Biochemist: The target is a STAS domain-containing protein: MTTKLAVRNPGVLELIGNVDRDTVPELWKNIQSVNFDLPEMELALDKVKRFDSAGLVMLIHLLEHAKNRKCHIMLSFVPDELKILFQLYNVESVIEKHI

The starting nanobody, numbered sequentially like the target, is: QVQLQESGGGLVQAGGSLRLSCAASGNTDGLDWMGWYRQAPGKERELVASILGDDFTNYADSVKGRFTISRDNAKNTVYLQMNSLKPEDTAVYYCAAREFELDYGEPTKLPLKEYWGQGTQVTVSS

Backbone model:
Amino acid sequence: MTTKLAVRNPGVLELIGNVDRDTVPELWKNIQSVNFDLPEMELALDKVKRFDSAGLVMLIHLLEHAKNRKCHIMLSFVPDELKILFQLYNVESVIEKHI
Amino acid sequence: QVQLQESGGGLVQAGGSLRLSCAASGNTDGLDWMGWYRQAPGKERELVASILGDDFTNYADSVKGRFTISRDNAKNTVYLQMNSLKPEDTAVYYCAAREFELDYGEPTKLPLKEYWGQGTQVTVSS
Repeated sequence: MTTKLAVRNPGVLELIGNVDRDTVPELWKNIQSVNFDLPEMELALDKVKRFDSAGLVMLIHLLEHAKNRKCHIMLSFVPDELKILFQLYNVESVIEKHI
Repeated sequence: QVQLQESGGGLVQAGGSLRLSCAASGNTDGLDWMGWYRQAPGKERELVASILGDDFTNYADSVKGRFTISRDNAKNTVYLQMNSLKPEDTAVYYCAAREFELDYGEPTKLPLKEYWGQGTQVTVSS
């Protein structure tokens, strides 16, 4: 139930819970404490329960946050519905490097 | 629920500039994506520019370098600055906004809502 970014395995991160306008502010604080010390890491989305446009903006900023720390994030378990919304929100060019 | 009102259209000579405004009213909290479309007579409506959040902008190739989208969150308003206008830019310009929510506990809920303004005419004379 608690929204967080957690380590699933070495080199594999996961988002858990609701990722939306109500949870993103606290989630962003949690993200600041996570270590992005590998040149490439996986971010799994299969435990996300809700996702809205604030969550999408946060996800893109998370990818940039990791990149600023020399860590390239690859997204996994991306729901088909979310891929359609990347197109509808015109962020496919930003996201395609991370799928 | 959400209403979009465009302003700033008009007649301008080629090479000139206009700034379009789109004011959003109602329940605007979920409007992270906003954009401008245009439709010339006999043509399909096309995306001109969009902004997601404060940072993520996108432009049609035909306007890149000439048009700039921006937003003022305090006023719930999106702008389209149009410079170096060409007769080919003549169209009705429409403001659009989108909300979405994916909720895996409610799989039948429609995730996307779209809102449209009524349009503002831009005419560029040679």

Structural biologist: All the structures and binding effects here are computed rather than measured, and they could be mistaken.

Biochemist: Is the N58K mutant predicted to be a stronger binder than the starting design, or a weaker one?

Structural biologist: Neither; it is about equivalent. In CDR2, lysine rests against the target's N90 just as asparagine does. Elsewhere, the binder's D103 loses its salt bridge to target R50. The starting design stays.

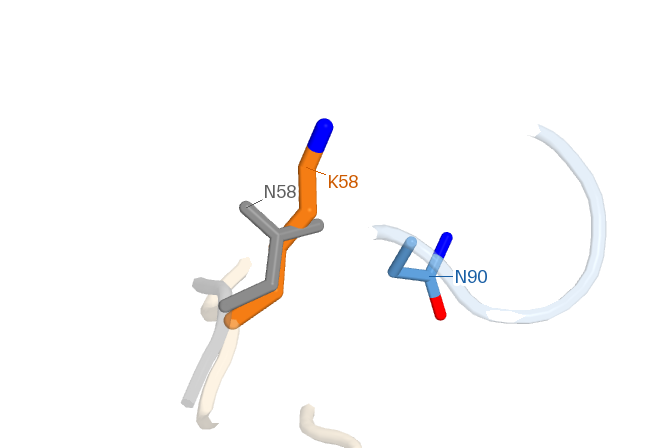
N58K beside target N90, with the old side chain gray, the new one orange and the target blue. The close-ups each come from a single predicted structure, whose polar contacts are dashed; the text follows the consensus of the predictions, so the two can differ.

Biochemist: With D55G, F56I, R98G and D103W together, is predicted binding stronger or weaker?

Structural biologist: Far weaker, with no reliable placement on the target. Originally, F56 lies against a target helix, R98 hydrogen-bonds to target L88 and Y89, and D103 pairs with target R50. Losing those side chains could matter, but their effects can't be separated.

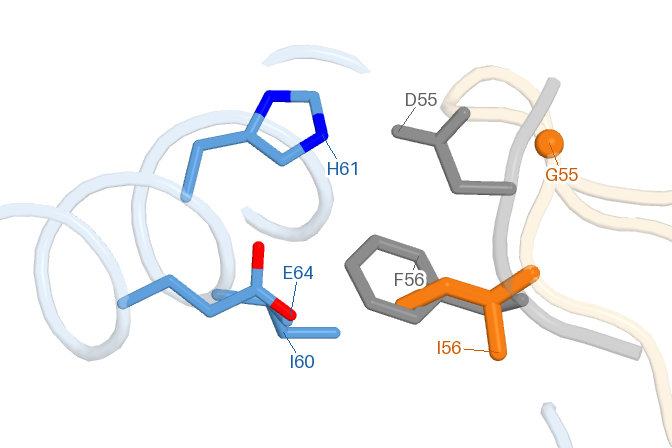
F56I and D55G overlaid on the earlier pose, near target I60, H61 and E64.

Biochemist: Is the modelled effect of F56Y on affinity enhancing, neutral or detrimental?

Structural biologist: Neutral. Tyrosine keeps an aromatic ring against the target's I60 and H61, which seems sufficient even though contact with E64 lapses.

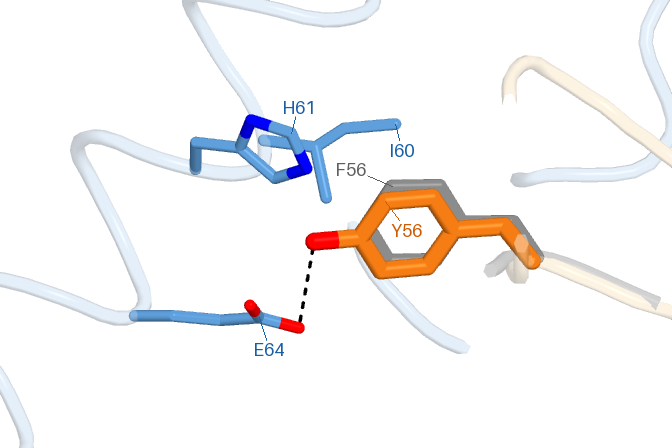
F56Y with target I60, H61 and E64.

Biochemist: How do the predictions rate F56H?

Structural biologist: Neutral, most likely. Histidine leaves the target's I60, H61 and E64 for its V91 and V94, so the smaller ring may compensate by finding other neighbours.

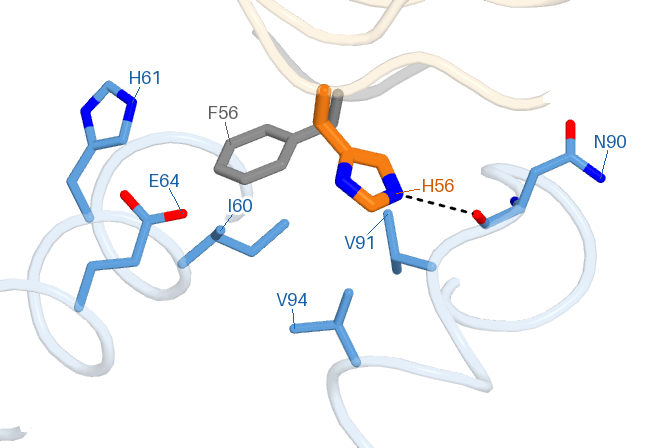
F56H among target I60, H61, E64, V91 and V94.

Biochemist: If we make G30K, do we lose affinity?

Structural biologist: No, predicted affinity is kept. This CDR1 glycine only grazes the target's R21 and S53. Lysine lies along R21, and the binder's L112 reaches target Y89, but the extra contact brings no clear gain.

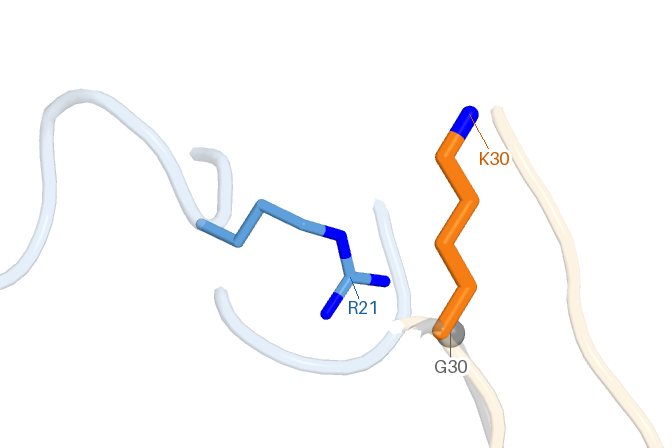
G30K next to target R21.

Biochemist: Would G30Y be expected to make a stronger binder or a weaker one?

Structural biologist: Neither. Tyrosine also settles against target R21, so covering that arginine seems to add little, whether with a charged chain or a ring. Glycine stays.

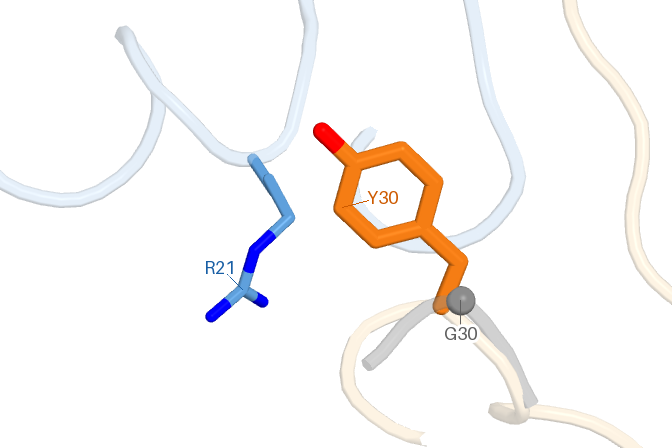
G30Y next to target R21.

Biochemist: Which word fits the predicted binding of F56S, stronger or weaker?

Structural biologist: Much weaker, and no dependable complex emerges. Serine is small and polar, and probably cannot replace phenylalanine across target I60, H61 and E64. Since tyrosine and histidine are tolerated, the position appears to need a ring or similar bulk.

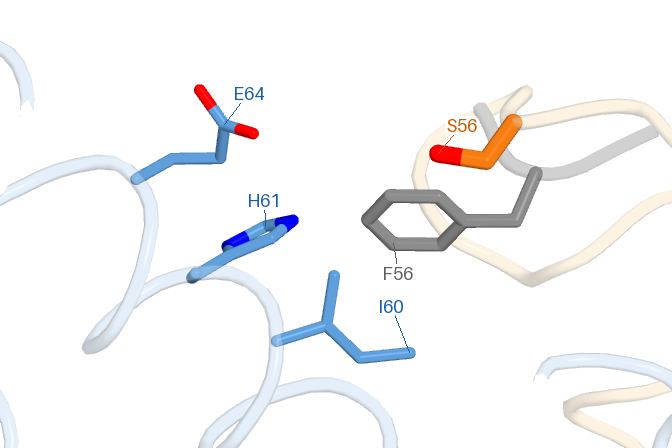
F56S with target I60, H61 and E64.

Biochemist: How would you classify the computed effect of L52W, D55E, R98E and L102R?

Structural biologist: Severely detrimental, leaving the binding mode uncertain. Tryptophan may crowd the place L52 fills against target L56, V57 and Y89, while R98E reverses a charge beside the backbone of target L88. No single mutation can be blamed.

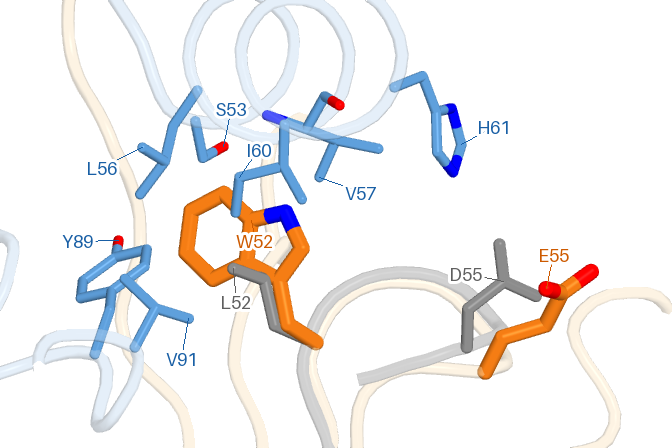
L52W and D55E overlaid on the earlier pose, near target L56, V57, H61 and Y89.

Biochemist: Rate Y104L as a change to binding.

Structural biologist: Most likely beneficial, by the prediction, and this becomes the best design so far. Like tyrosine, this CDR3 leucine touches the target's loop residues V48, K49 and P79 and bonds backbone to backbone with K49, so local contacts don't explain the gain. Elsewhere, the backbones of binder G30 and E99 gain hydrogen bonds to target S53 and Y89 respectively, perhaps reflecting a slightly different seating.

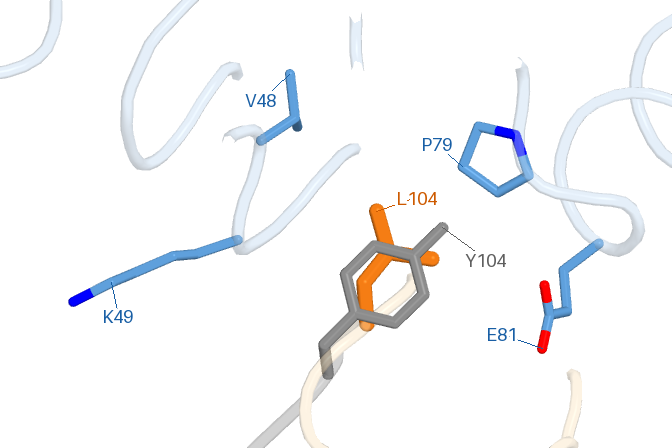
Y104L with target V48, K49, P79 and E81.

Biochemist: If we add L102H to that design, do we lose affinity?

Structural biologist: Yes, predicted affinity falls. In CDR3, leucine nestles against target F51, E81 and L82. Histidine keeps the backbone hydrogen bond to F51 but packs only against E81, suggesting that a polar ring suits this largely hydrophobic patch less well.

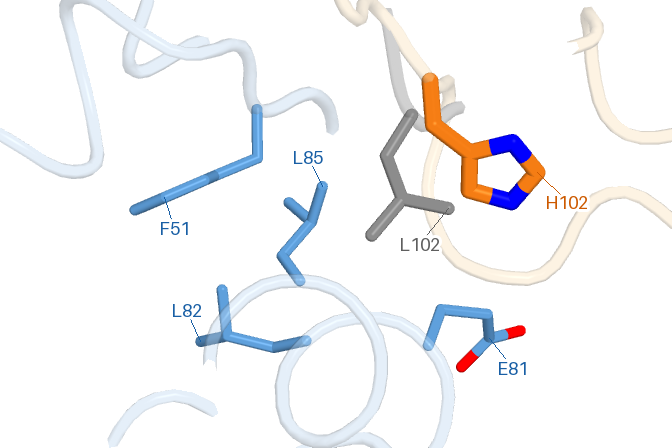
L102H with target F51, E81, L82 and L85.

Biochemist: Is the mutant with G53N, L102G, D103A and L110F modelled as stronger or weaker than the best design so far?

Structural biologist: Far weaker. Glycine at 102 gives up leucine's packing and its backbone bond to target F51, and position 110 loses its hold on target L85. Positions 53 and 103 remain marginal. Lost hydrophobic contact is a plausible cause, though not an isolated one.

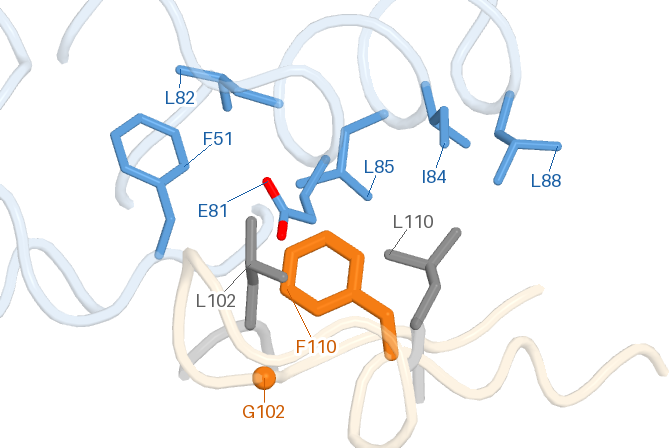
L102G and L110F with target F51, E81, L82 and L85.

Biochemist: And F100I: stronger or weaker in the prediction?

Structural biologist: Weaker. This CDR3 phenylalanine spans target F51, D52, S53, L56, L85 and Y89. Isoleucine reaches only L85 and Y89, so the shorter, branched side chain probably underfills the site.

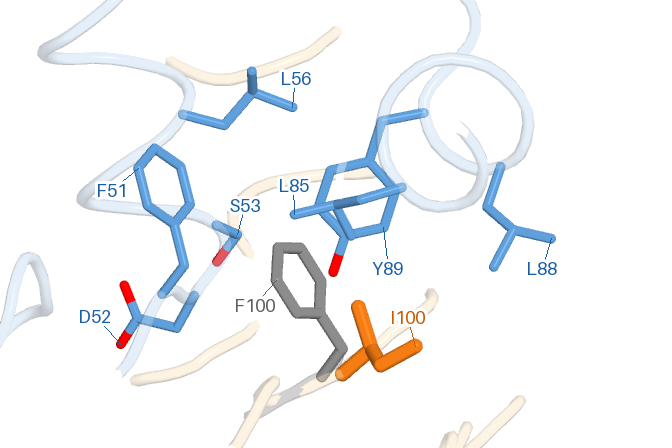
F100I among target F51, D52, S53, L56, L85 and Y89.

Biochemist: Is L52E expected to be enhancing, neutral or detrimental?

Structural biologist: Strongly detrimental, with no convincing docked arrangement. The CDR2 leucine sits against target L56, V57 and Y89, and burying a carboxylate on that oily surface is likely to be costly.

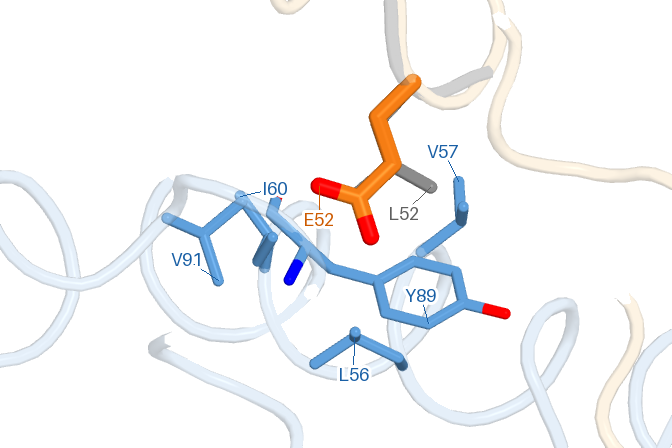
L52E overlaid on the earlier pose, near target L56, V57 and Y89.

Biochemist: How do W33M, F56L, F100I and L110M rate together?

Structural biologist: Very harmful to predicted binding, most likely. Methionine at 33 in CDR1 loses tryptophan's hydrogen bond to target N90, and isoleucine at 100 again covers less surface. Position 56 trades target H61 for V57, and 110 moves from target L85 to E81 and I84. F100I hurts alone, but the larger drop suggests the others contribute.

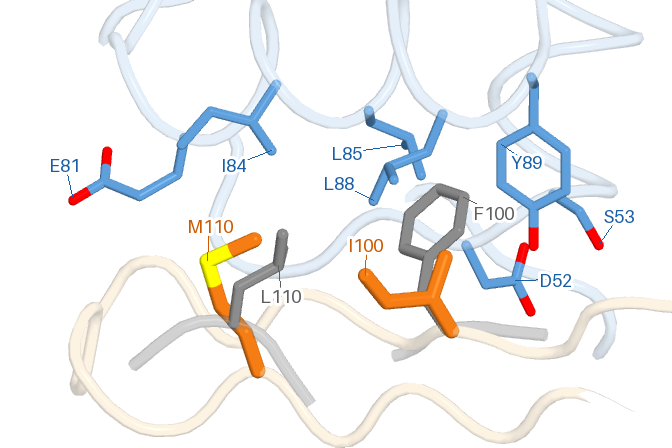
F100I and L110M with target E81, I84, L85 and Y89.

Biochemist: If we make F56Y, N58K, P107D and T108V, do we lose affinity?

Structural biologist: No, we are predicted to gain it, and all four carry forward. Tyrosine at 56 now hydrogen-bonds to target E64, while lysine at 58 still touches target N90 but loses the bond to its backbone. In CDR3, V108 newly meets target E81, L102 reaches target L85, and position 107 still makes no lasting contact. F56Y and N58K are each neutral in the starting design, so the gain may come from the CDR3 pair or from the combination.

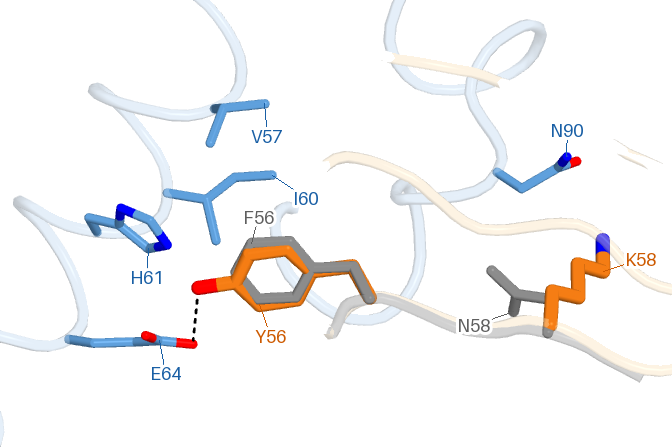
F56Y and N58K with target I60, H61, E64 and N90.

Biochemist: Do R98A, F100G, L104F and L112R give a stronger predicted binder than the best design so far, or a weaker one?

Structural biologist: A far weaker one, which cannot be placed with confidence. The binder's R98 and F100 both press on target Y89, so stripping their side chains plausibly hollows out the interface, though the other mutations may share the blame.

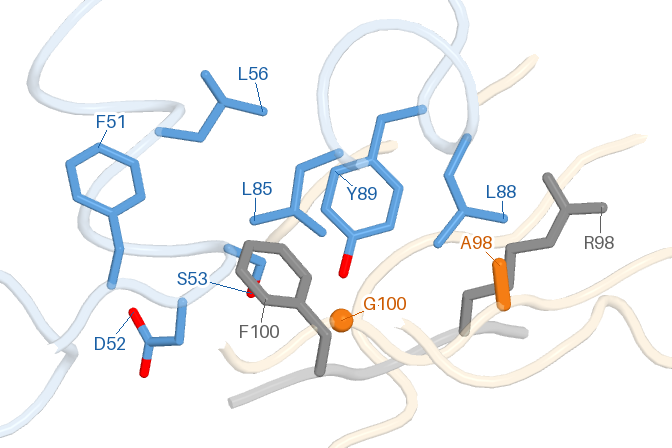
F100G and R98A with target F51, L56, L85, L88 and Y89.

Biochemist: Which design comes out best overall?

Structural biologist: The one carrying F56Y, N58K, Y104L, P107D and T108V. It is predicted to bind better than the start, with moderate confidence in its interface: QVQLQESGGGLVQAGGSLRLSCAASGNTDGLDWMGWYRQAPGKERELVASILGDDYTKYADSVKGRFTISRDNAKNTVYLQMNSLKPEDTAVYYCAAREFELDLGEDVKLPLKEYWGQGTQVTVSS

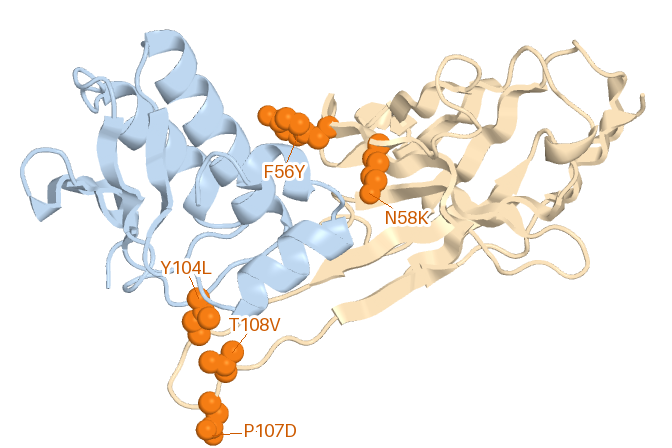
The final complex, with the target pale blue, the binder pale orange and the mutated side chains as orange spheres.

Biochemist: So what does this target want from a binder?

Structural biologist: The predictions favor hydrophobic cover around its F51, L56, L85 and Y89. On the binder, that means phenylalanine at 100, leucines at 52 and 102, and a ring at 56. They prefer leucine to tyrosine at 104, with the CDR3 backbone bonding to target K49 and F51. The binder's W33 and R98 also lie against target Y89, and E101 pairs with target R50, although no mutant isolates their roles. Binder positions 30 and 58 tolerate the substitutions tried. The things to avoid are a negative charge at 52, a small polar residue at 56, a smaller side chain at 100 and a polar one at 102.